Nanobody substitutions against a DUF86 domain-containing protein

The target is a DUF86 domain-containing protein from Pseudomonadota.

Target sequence: MARKVDHTLHDILEAIERVESVTSGKTLAEFEASWQLRYIVQRAIEIISEASRRIPAELQAAHPEIPWRKVMAIGNVLRHEYHGLSDKVIWGVVIDELPKLKIAIAAIASMLEK

Starting nanobody, numbered sequentially along the chain: QVKLEESGGGLVQAGRSLRLSCAASEHDPGISIMGWFRQAPGKERESVAVISVSTGITSYADSVKGRFTISRDNAKKTLYLQMNSLKPEDTAVYYCAAIDTRNLGKSSWGQGTQVTVSS

Computed backbone of the complex, before any changes:
């Protein structure tokens, strides 16, 4: 059977890949203009944040290159700060942070592969 | 699966440099990430540096940041690791990996190349 952590890592990767699929070739202006695109991206980031909370603490400690507290916190901010995050901040996560997270998560998943 | 062959390891004095190479036997369009990993005796394997094939975005372990540089030559299908300012703590077997994020079971690993850094 696959370990529970393997499914969690896969969920993170899949969510990132869905964001990449819908944002590929888009600009910030196009993101700001499409509430449907913002909704999809926002939901995917919530999924990533929640899945990251299920990663065991010892595995998180072994991978300090990933800012686990920031990843886990962003979903809570989205859920509870309906006035707080600008489209520019969310777009910055998509462009600057998700690609870094993707390659780091993929490295962990590959090392855990039997 | 892509076959990977590492080269460039060896014995080197602290403070010096080495460049590792990883040749891929064929192109696999499913590979999205390549990377270098290492395992010292008695320790668990750790990630050293990874690079996205499509975007070129990199990630480094804190212990090597600023000293090591990962790069890729698309024409040669070759991954490189430039290791500067080597320390005895860098002594390990270094492995190249080609990672398919959509199917992690198809990811490929090389056999490894030994790097030994003496005082």
């Amino acid at each position: 059977m696959a370990r529970k952590v393997d499914h969690t890592l896969h969920d993170i990767l899949e969510a990132i890949e869905r964001v990449e699929s819908v944002t590929s070739g888009k600009t910030l202006a196009e993101f700001e203009a499409s509430w449907q695109l913002r909704y999809i991206v926002q939901r995917a980031i919530e999924i990533i944040s929640e899945a990251s909370r299920r990663i065991p603490a010892e595995l998180q400690a072994a991978h300090p290159e990933i800012p686990w507290r920031k990843v886990m916190a962003i979903g809570n901010v989205l859920r509870h700060e309906y006035h707080g995050l600008s489209d520019k901040v969310i777009w910055g996560v998509v462009i600057d942070e998700l690609p870094k997270l993707k390659i780091a998560i993929a490295a962990i998943a590959s090392m855990l592969e039997k | 699966q892509v076959k990977l062959e590492e080269s460039g390891g060896g014995l080197v004095q602290a403070g010096r440099s080495l460049r590792l190479s990883c040749a891929a036997s064929e192109h696999d369009p499913g590979i999205s990430i390549m990377g270098w990993f290492r395992q010292a005796p008695g320790k668990e394997r750790e990630s050293v540096a990874v690079i996205s094939v499509s975007t070129g975005i990199t990630s480094y372990a804190d212990s090597v940041k600023g000293r090591f540089t990962i790069s890729r030559d698309n024409a040669k299908k070759t991954l490189y690791l430039q290791m500067n300012s080597l320390k005895p703590e860098d002594t390990a077997v270094y492995y190249c990996a080609a990672i398919d994020t959509r199917n992690l079971g198809k990811s490929s690993w090389g056999q490894g190349t030994q790097v030994t850094v003496s005082s």

All structures and binding effects here are computed predictions, which only experiments could confirm.

Q: The binder's Arg102, in CDR3, only grazes the target's Glu17. What does p.Arg102Lys do?

A: Predicted affinity is lower, so the starting design remains the running best. Lysine keeps the positive charge and packs against Glu17 without forming a salt bridge. This added contact does not explain the decline.

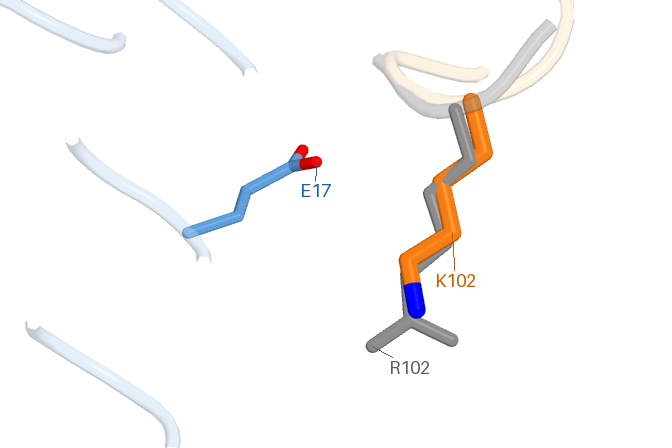
The p.Arg102Lys substitution beside target Glu17, with the old side chain gray, the new one orange and target residues blue. In every panel, a dashed line is a polar contact in that particular model; some don't hold up in repeat predictions, and the text doesn't count them.

Q: Ser107, also in CDR3, lightly touches the target's Ser110. How does p.Arg102Leu + p.Ser107Arg fare?

A: The design is predicted to bind far worse, and its placement on the target is unreliable. Removing a positive charge near target Glu17 or crowding the site at target Ser110 could each be responsible.

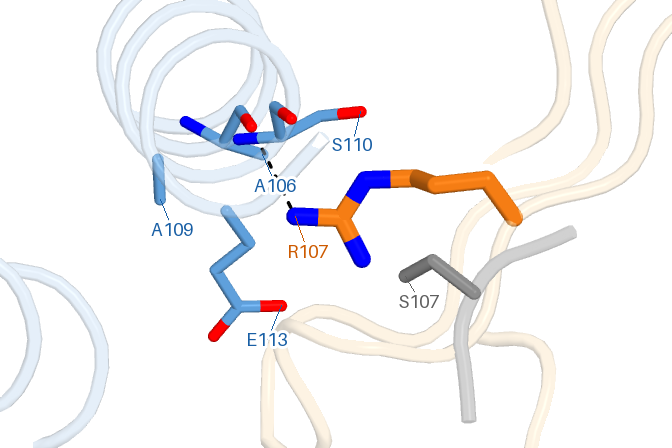
The p.Ser107Arg substitution with target Ala106, Ala109, Ser110 and Glu113.

Q: In CDR2, Ser52 makes faint contact with the target's Ile103. What follows from p.Ser52Asp?

A: It is predicted to boost binding and becomes the running best. Asp52 only brushes the target's Lys102 and Ile103, but binder Ile33 gains packing on target Lys102 and Ala106, and binder Thr101 on target Leu13. An acid near that lysine may help the nanobody settle against the helices.

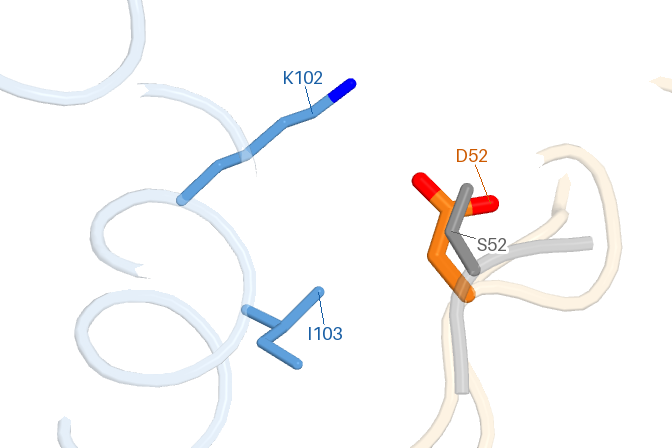
The p.Ser52Asp substitution with target Lys102 and Ile103.

Q: Val50, in CDR2, now sits in loose contact with the target's Ile103 and Ala107. What about p.Val50Tyr?

A: Predicted affinity is about the same, and valine stays. The ring packs on both residues, and binder Arg45 gains contacts with target Met111. However, binder Phe37, Ser47 and Ile57 each lose a packing contact, and Asp52 approaches the like-charged target Glu20. Gains and losses may cancel.

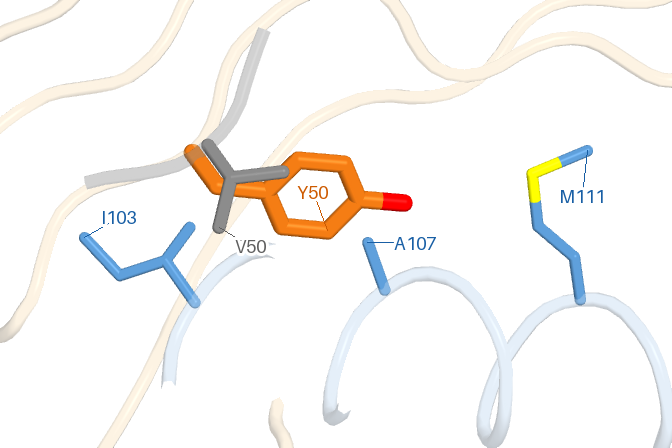
The p.Val50Tyr substitution with target Ile103, Ala107 and Met111.

Q: The binder's Asp52 skims target Lys102 and Ile103, while its CDR3 Lys106 makes a backbone hydrogen bond to target Glu113. What does p.Asp52Ser + p.Lys106Ser do?

A: Predicted affinity is much lower, with no dependable binding position. The pair undoes the earlier gain and removes a positive charge near Glu113. Both may matter, although serine could in principle make the same backbone bond.

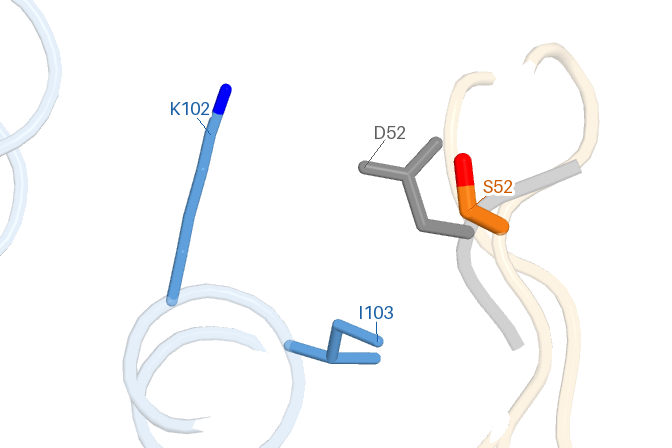
The p.Asp52Ser substitution with target Lys102 and Ile103.

Q: Ile33, in CDR1, rests on the target's Lys102, Ile103 and Ala106, and Ser107 now hydrogen-bonds to the target's Ser110 and Glu113. How does p.Ile33Val + p.Ser107Leu compare?

A: It is predicted to diminish binding greatly, and the modelled arrangement is uncertain. Valine offers less packing surface, and leucine cannot make serine's side-chain hydrogen bonds. This design alone cannot separate the two.

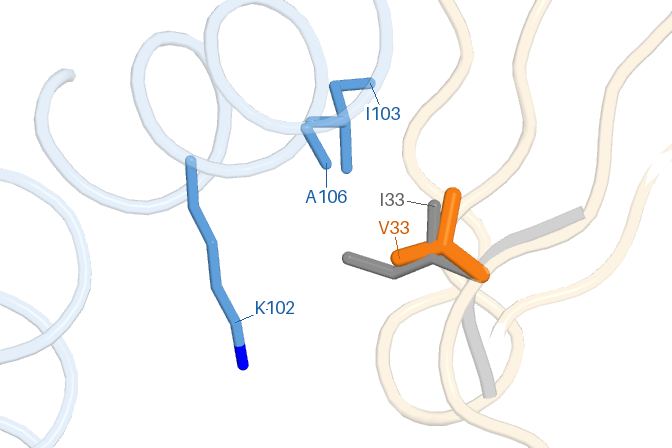
The p.Ile33Val substitution, with the variant laid onto the earlier design's pose, beside target Lys102, Ile103 and Ala106.

Q: Ser59, in CDR2, lies against the target's Ile103, and Ser107 has its bonds to target Ser110 and Glu113. What comes of p.Ser59Asp + p.Ser107Phe?

A: This design is predicted to bind far worse and cannot be placed with confidence. A charge against hydrophobic Ile103 could be costly, as could a large ring at a polar site. Every failed placement involving position 107 has put a bulky residue there, though always alongside another substitution.

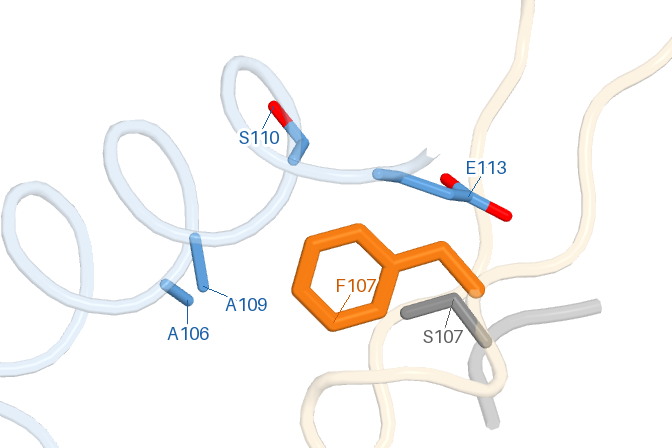
The p.Ser107Phe substitution with target Ala106, Ala109, Ser110 and Glu113.

Q: Ile57, in CDR2, packs against the target's Pro99 and Lys100, whereas CDR3 Asp100 has no lasting target contact. What does p.Ile57Thr + p.Asp100Asn do?

A: Predicted affinity is higher, and both substitutions enter the running best. Thr57 keeps the old contacts and adds target Ile103, while Asn100 still has no steady partner. Binder Leu104 loses packing on target His10 and Leu13, and Ser107 loses its bond to target Ser110. A closer fit at 57 or less negative charge in CDR3 might outweigh these losses.

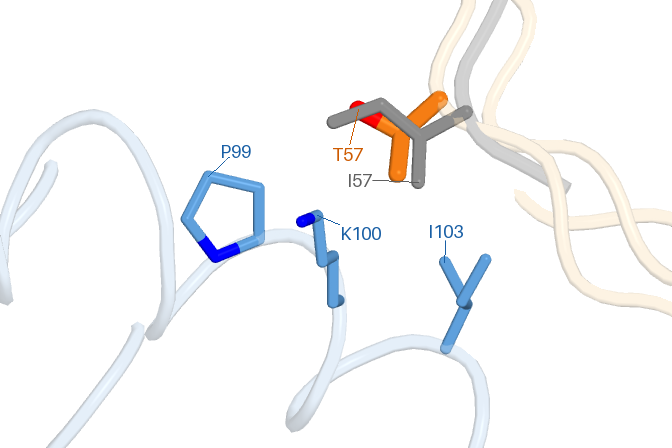
The p.Ile57Thr substitution with target Pro99, Lys100 and Ile103.

Q: Gly105, in CDR3, is just within reach of the target's Glu113. What happens with p.Gly105Pro?

A: The substitution is predicted to diminish binding. Proline packs on target Leu13 and Ala109, while binder Leu104 trades target Ala109 for His7. Binder Asn103 gains a backbone bond to target His10, and Asp52 a salt bridge to target Lys102. Despite these additions, proline's rigid ring and missing backbone NH may suit the loop poorly.

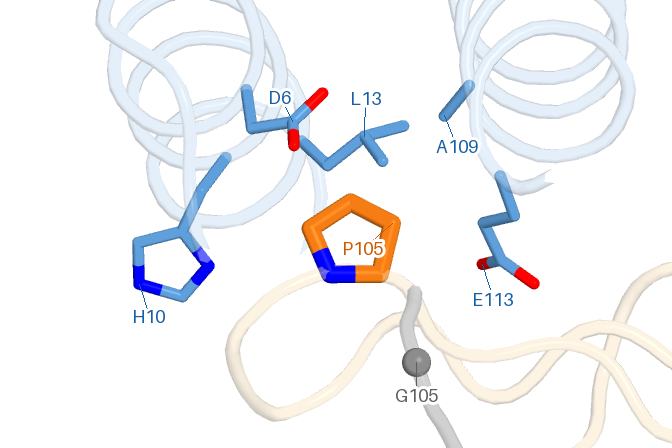
The p.Gly105Pro substitution, with the old binder laid onto the new pose, beside target Asp6, His10, Leu13, Ala109 and Glu113.

Q: The binder's Thr57 contacts target Pro99, Lys100 and Ile103. How does p.Thr57Val fare?

A: Predicted affinity is essentially unchanged, so threonine stays. Valine holds Pro99 and Lys100, while binder Val50 takes over the packing on Ile103. Since threonine and valine have similar shapes, the hydroxyl appears dispensable.

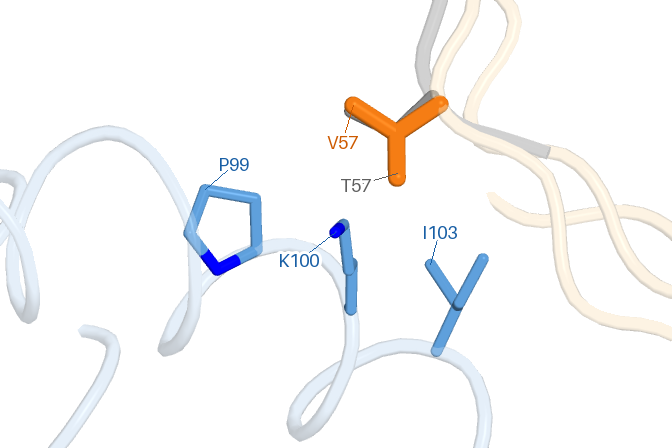
The p.Thr57Val substitution with target Pro99, Lys100 and Ile103.

Q: In CDR3, Ile99 packs on the target's Ala106 and Ser110, and Thr101 packs on target Leu13 and hydrogen-bonds to target Glu17. What does p.Ile99Val + p.Thr101Asn do?

A: The pair is predicted to bind much worse. Val99 hardly reaches its partners, and Asn101 only grazes target His10, Glu17 and Lys102, without the hydrogen bond. Some contacts appear elsewhere, but loosening these two positions probably costs more. Their separate shares are unknown.

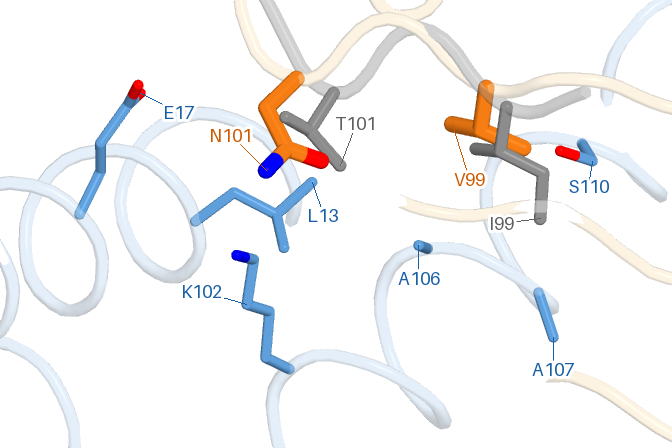
The p.Ile99Val + p.Thr101Asn substitutions with target Leu13, Glu17, Lys102, Ala106, Ala107 and Ser110.

Q: The binder's Arg102 now brushes target His10 and Glu17, and its Ser107 has no persistent contact. What follows from p.Arg102Lys + p.Ser107Asn?

A: The combination is predicted to boost binding and becomes the running best. Binder Lys102 forms a salt bridge with Glu17, and Asn107 hydrogen-bonds to target Ser110 and Glu113. Framework Arg45 gains a bond to the Glu113 backbone, and framework Phe37 shifts from target Ala107 to Ser110. Asparagine's amide seems well suited to this polar site. Lysine alone lowered predicted affinity in the starting design, so its value may depend on its surroundings.

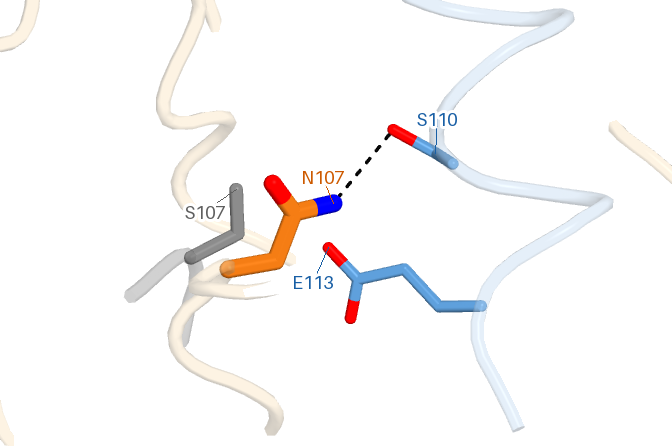
The p.Ser107Asn substitution with target Ser110 and Glu113.

Q: In CDR1, Gly30 has no stable target contact, while Ile33 lies on target Lys102, Ile103 and Ala106. How does p.Gly30Ser + p.Ile33Val compare?

A: Predicted affinity holds about level, and neither is kept. Ser30 finds no partner, and Val33 touches the same residues more lightly. Binder Asp52 gains a salt bridge to target Lys102, while Asn107 loses a bond to target Glu113. Tolerance of valine here suggests that Leu107 was the greater problem in the earlier pairing, although the background differs.

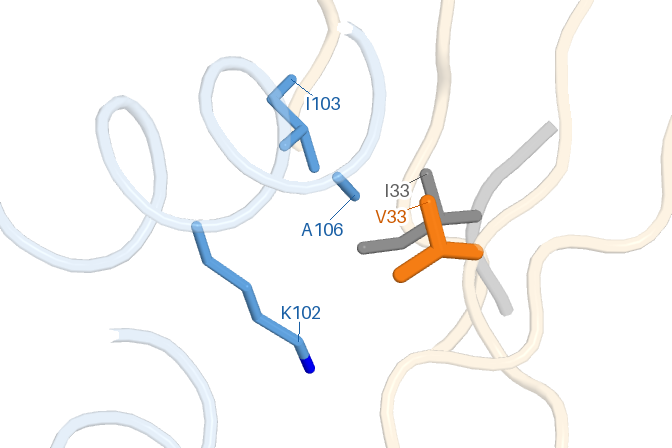
The p.Ile33Val substitution with target Lys102, Ile103 and Ala106.

Q: Neither Gly30 nor CDR2 Ser54 steadily touches the target. What about p.Gly30Ser + p.Ser54Gly?

A: The design is predicted to bind about as well, and the running best stands. Both positions remain out of steady contact. The salt bridge from binder Asp52 to target Lys102 appears again without a clear benefit.

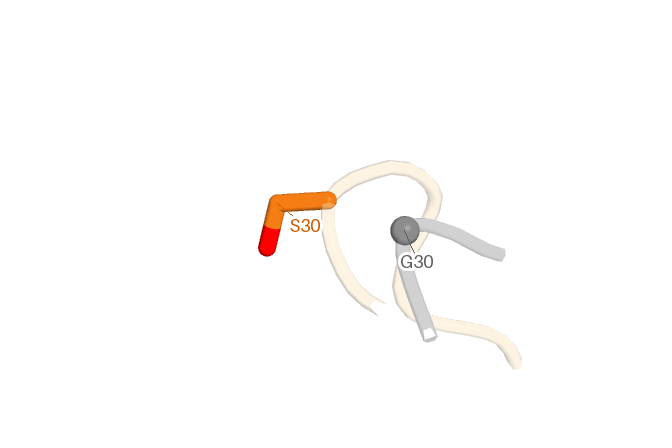
The p.Gly30Ser substitution, with no target residue close enough to be drawn.

Q: The binder's Asp52 lies near the like-charged target Glu20, and its Ile99 packs on target Ala106. What does p.Asp52Glu + p.Ile99Met do?

A: Predicted affinity is far lower. Glu52 packs and forms a salt bridge with target Lys102 but remains near Glu20, and Met99 still contacts Ala106. Amid gains elsewhere, binder Thr57 loses target Lys100, and Gly105 loses its backbone bond to target Glu113. The longer side chains may disturb the fit, but the contacts do not clearly explain so large a drop.

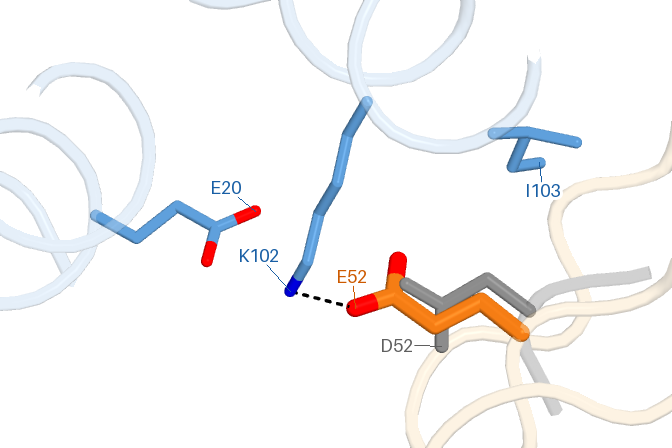
The p.Asp52Glu substitution with target Glu20, Lys102 and Ile103.

Q: The binder's Asn107 hydrogen-bonds to target Ser110 and Glu113 and packs against the latter. What happens with p.Asn107Lys?

A: This single substitution is predicted to diminish binding sharply. Lysine merely packs on Ser110, the hydrogen bonds at this position vanish, and binder Arg45 loses its bond to the Glu113 backbone. A compact hydrogen-bonding group seems to matter more here than a charge opposite to the glutamate's.

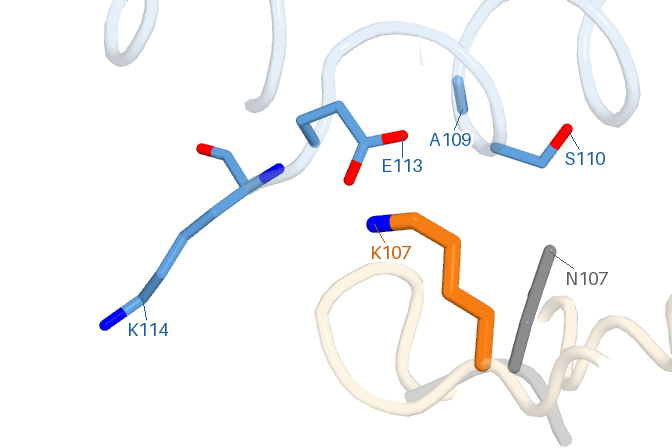
The p.Asn107Lys substitution with target Ala109, Ser110, Glu113 and Lys114.

Q: The binder's Gly30 lacks a steady target partner. What does p.Gly30Ser do alone?

A: Predicted affinity is about the same, and glycine stays. Serine makes no lasting contact either, consistent with a position outside the interface.

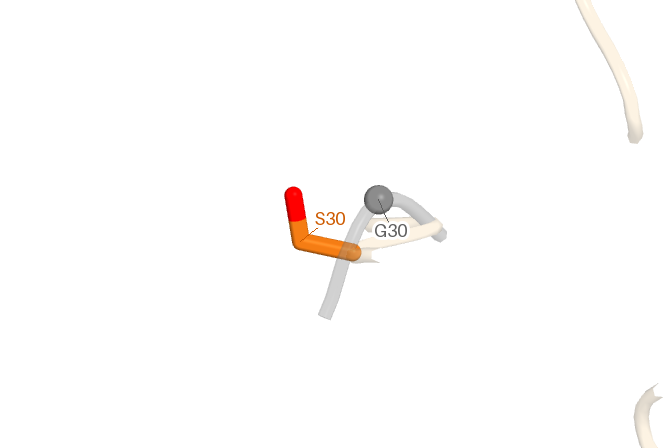
The p.Gly30Ser substitution, with no target residue near enough to be shown.

The best design overall carries p.Ser52Asp + p.Ile57Thr + p.Asp100Asn + p.Arg102Lys + p.Ser107Asn. It is predicted to bind far better than the starting nanobody, and its interface is modelled with confidence.

Final sequence: QVKLEESGGGLVQAGRSLRLSCAASEHDPGISIMGWFRQAPGKERESVAVIDVSTGTTSYADSVKGRFTISRDNAKKTLYLQMNSLKPEDTAVYYCAAINTKNLGKNSWGQGTQVTVSS

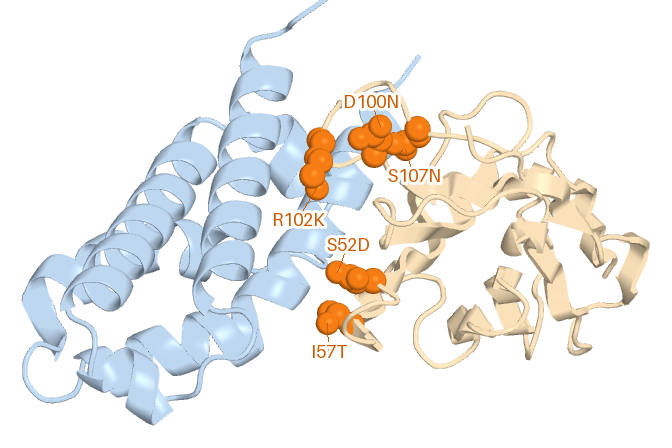
The whole final complex, with the target pale blue, the binder pale orange and side chains that differ from the start as orange spheres.

The predictions favor a binder that covers the target's helix from Pro99 to Met111 with modest-sized, largely nonpolar side chains. Binder Ile33, Phe37, Val50, Thr57, Ser59 and Ile99 supply much of this packing. Valine is tolerated at 33 and 57, and tyrosine at 50 brings no net gain. On the target's first helix, binder Leu104 covers Leu9 and His10, while Thr101 and Lys102 offer a hydroxyl and a positive charge to Glu17.

At the target's Ser110 and Glu113, the predictions favor hydrogen bonds from a compact polar residue at binder position 107, best seen with asparagine, supported by the backbone of Gly105 and Lys106 and by framework Arg45 and Trp109. They also favor aspartate at binder position 52, near target Lys102, although a salt bridge there does not reliably raise predicted affinity.

They disfavor long or bulky side chains at binder position 107 and proline at 105. Replacing Ile99, Thr101, Ser59 or Lys106, or lengthening Asp52, also looks risky, though that evidence comes only from paired substitutions.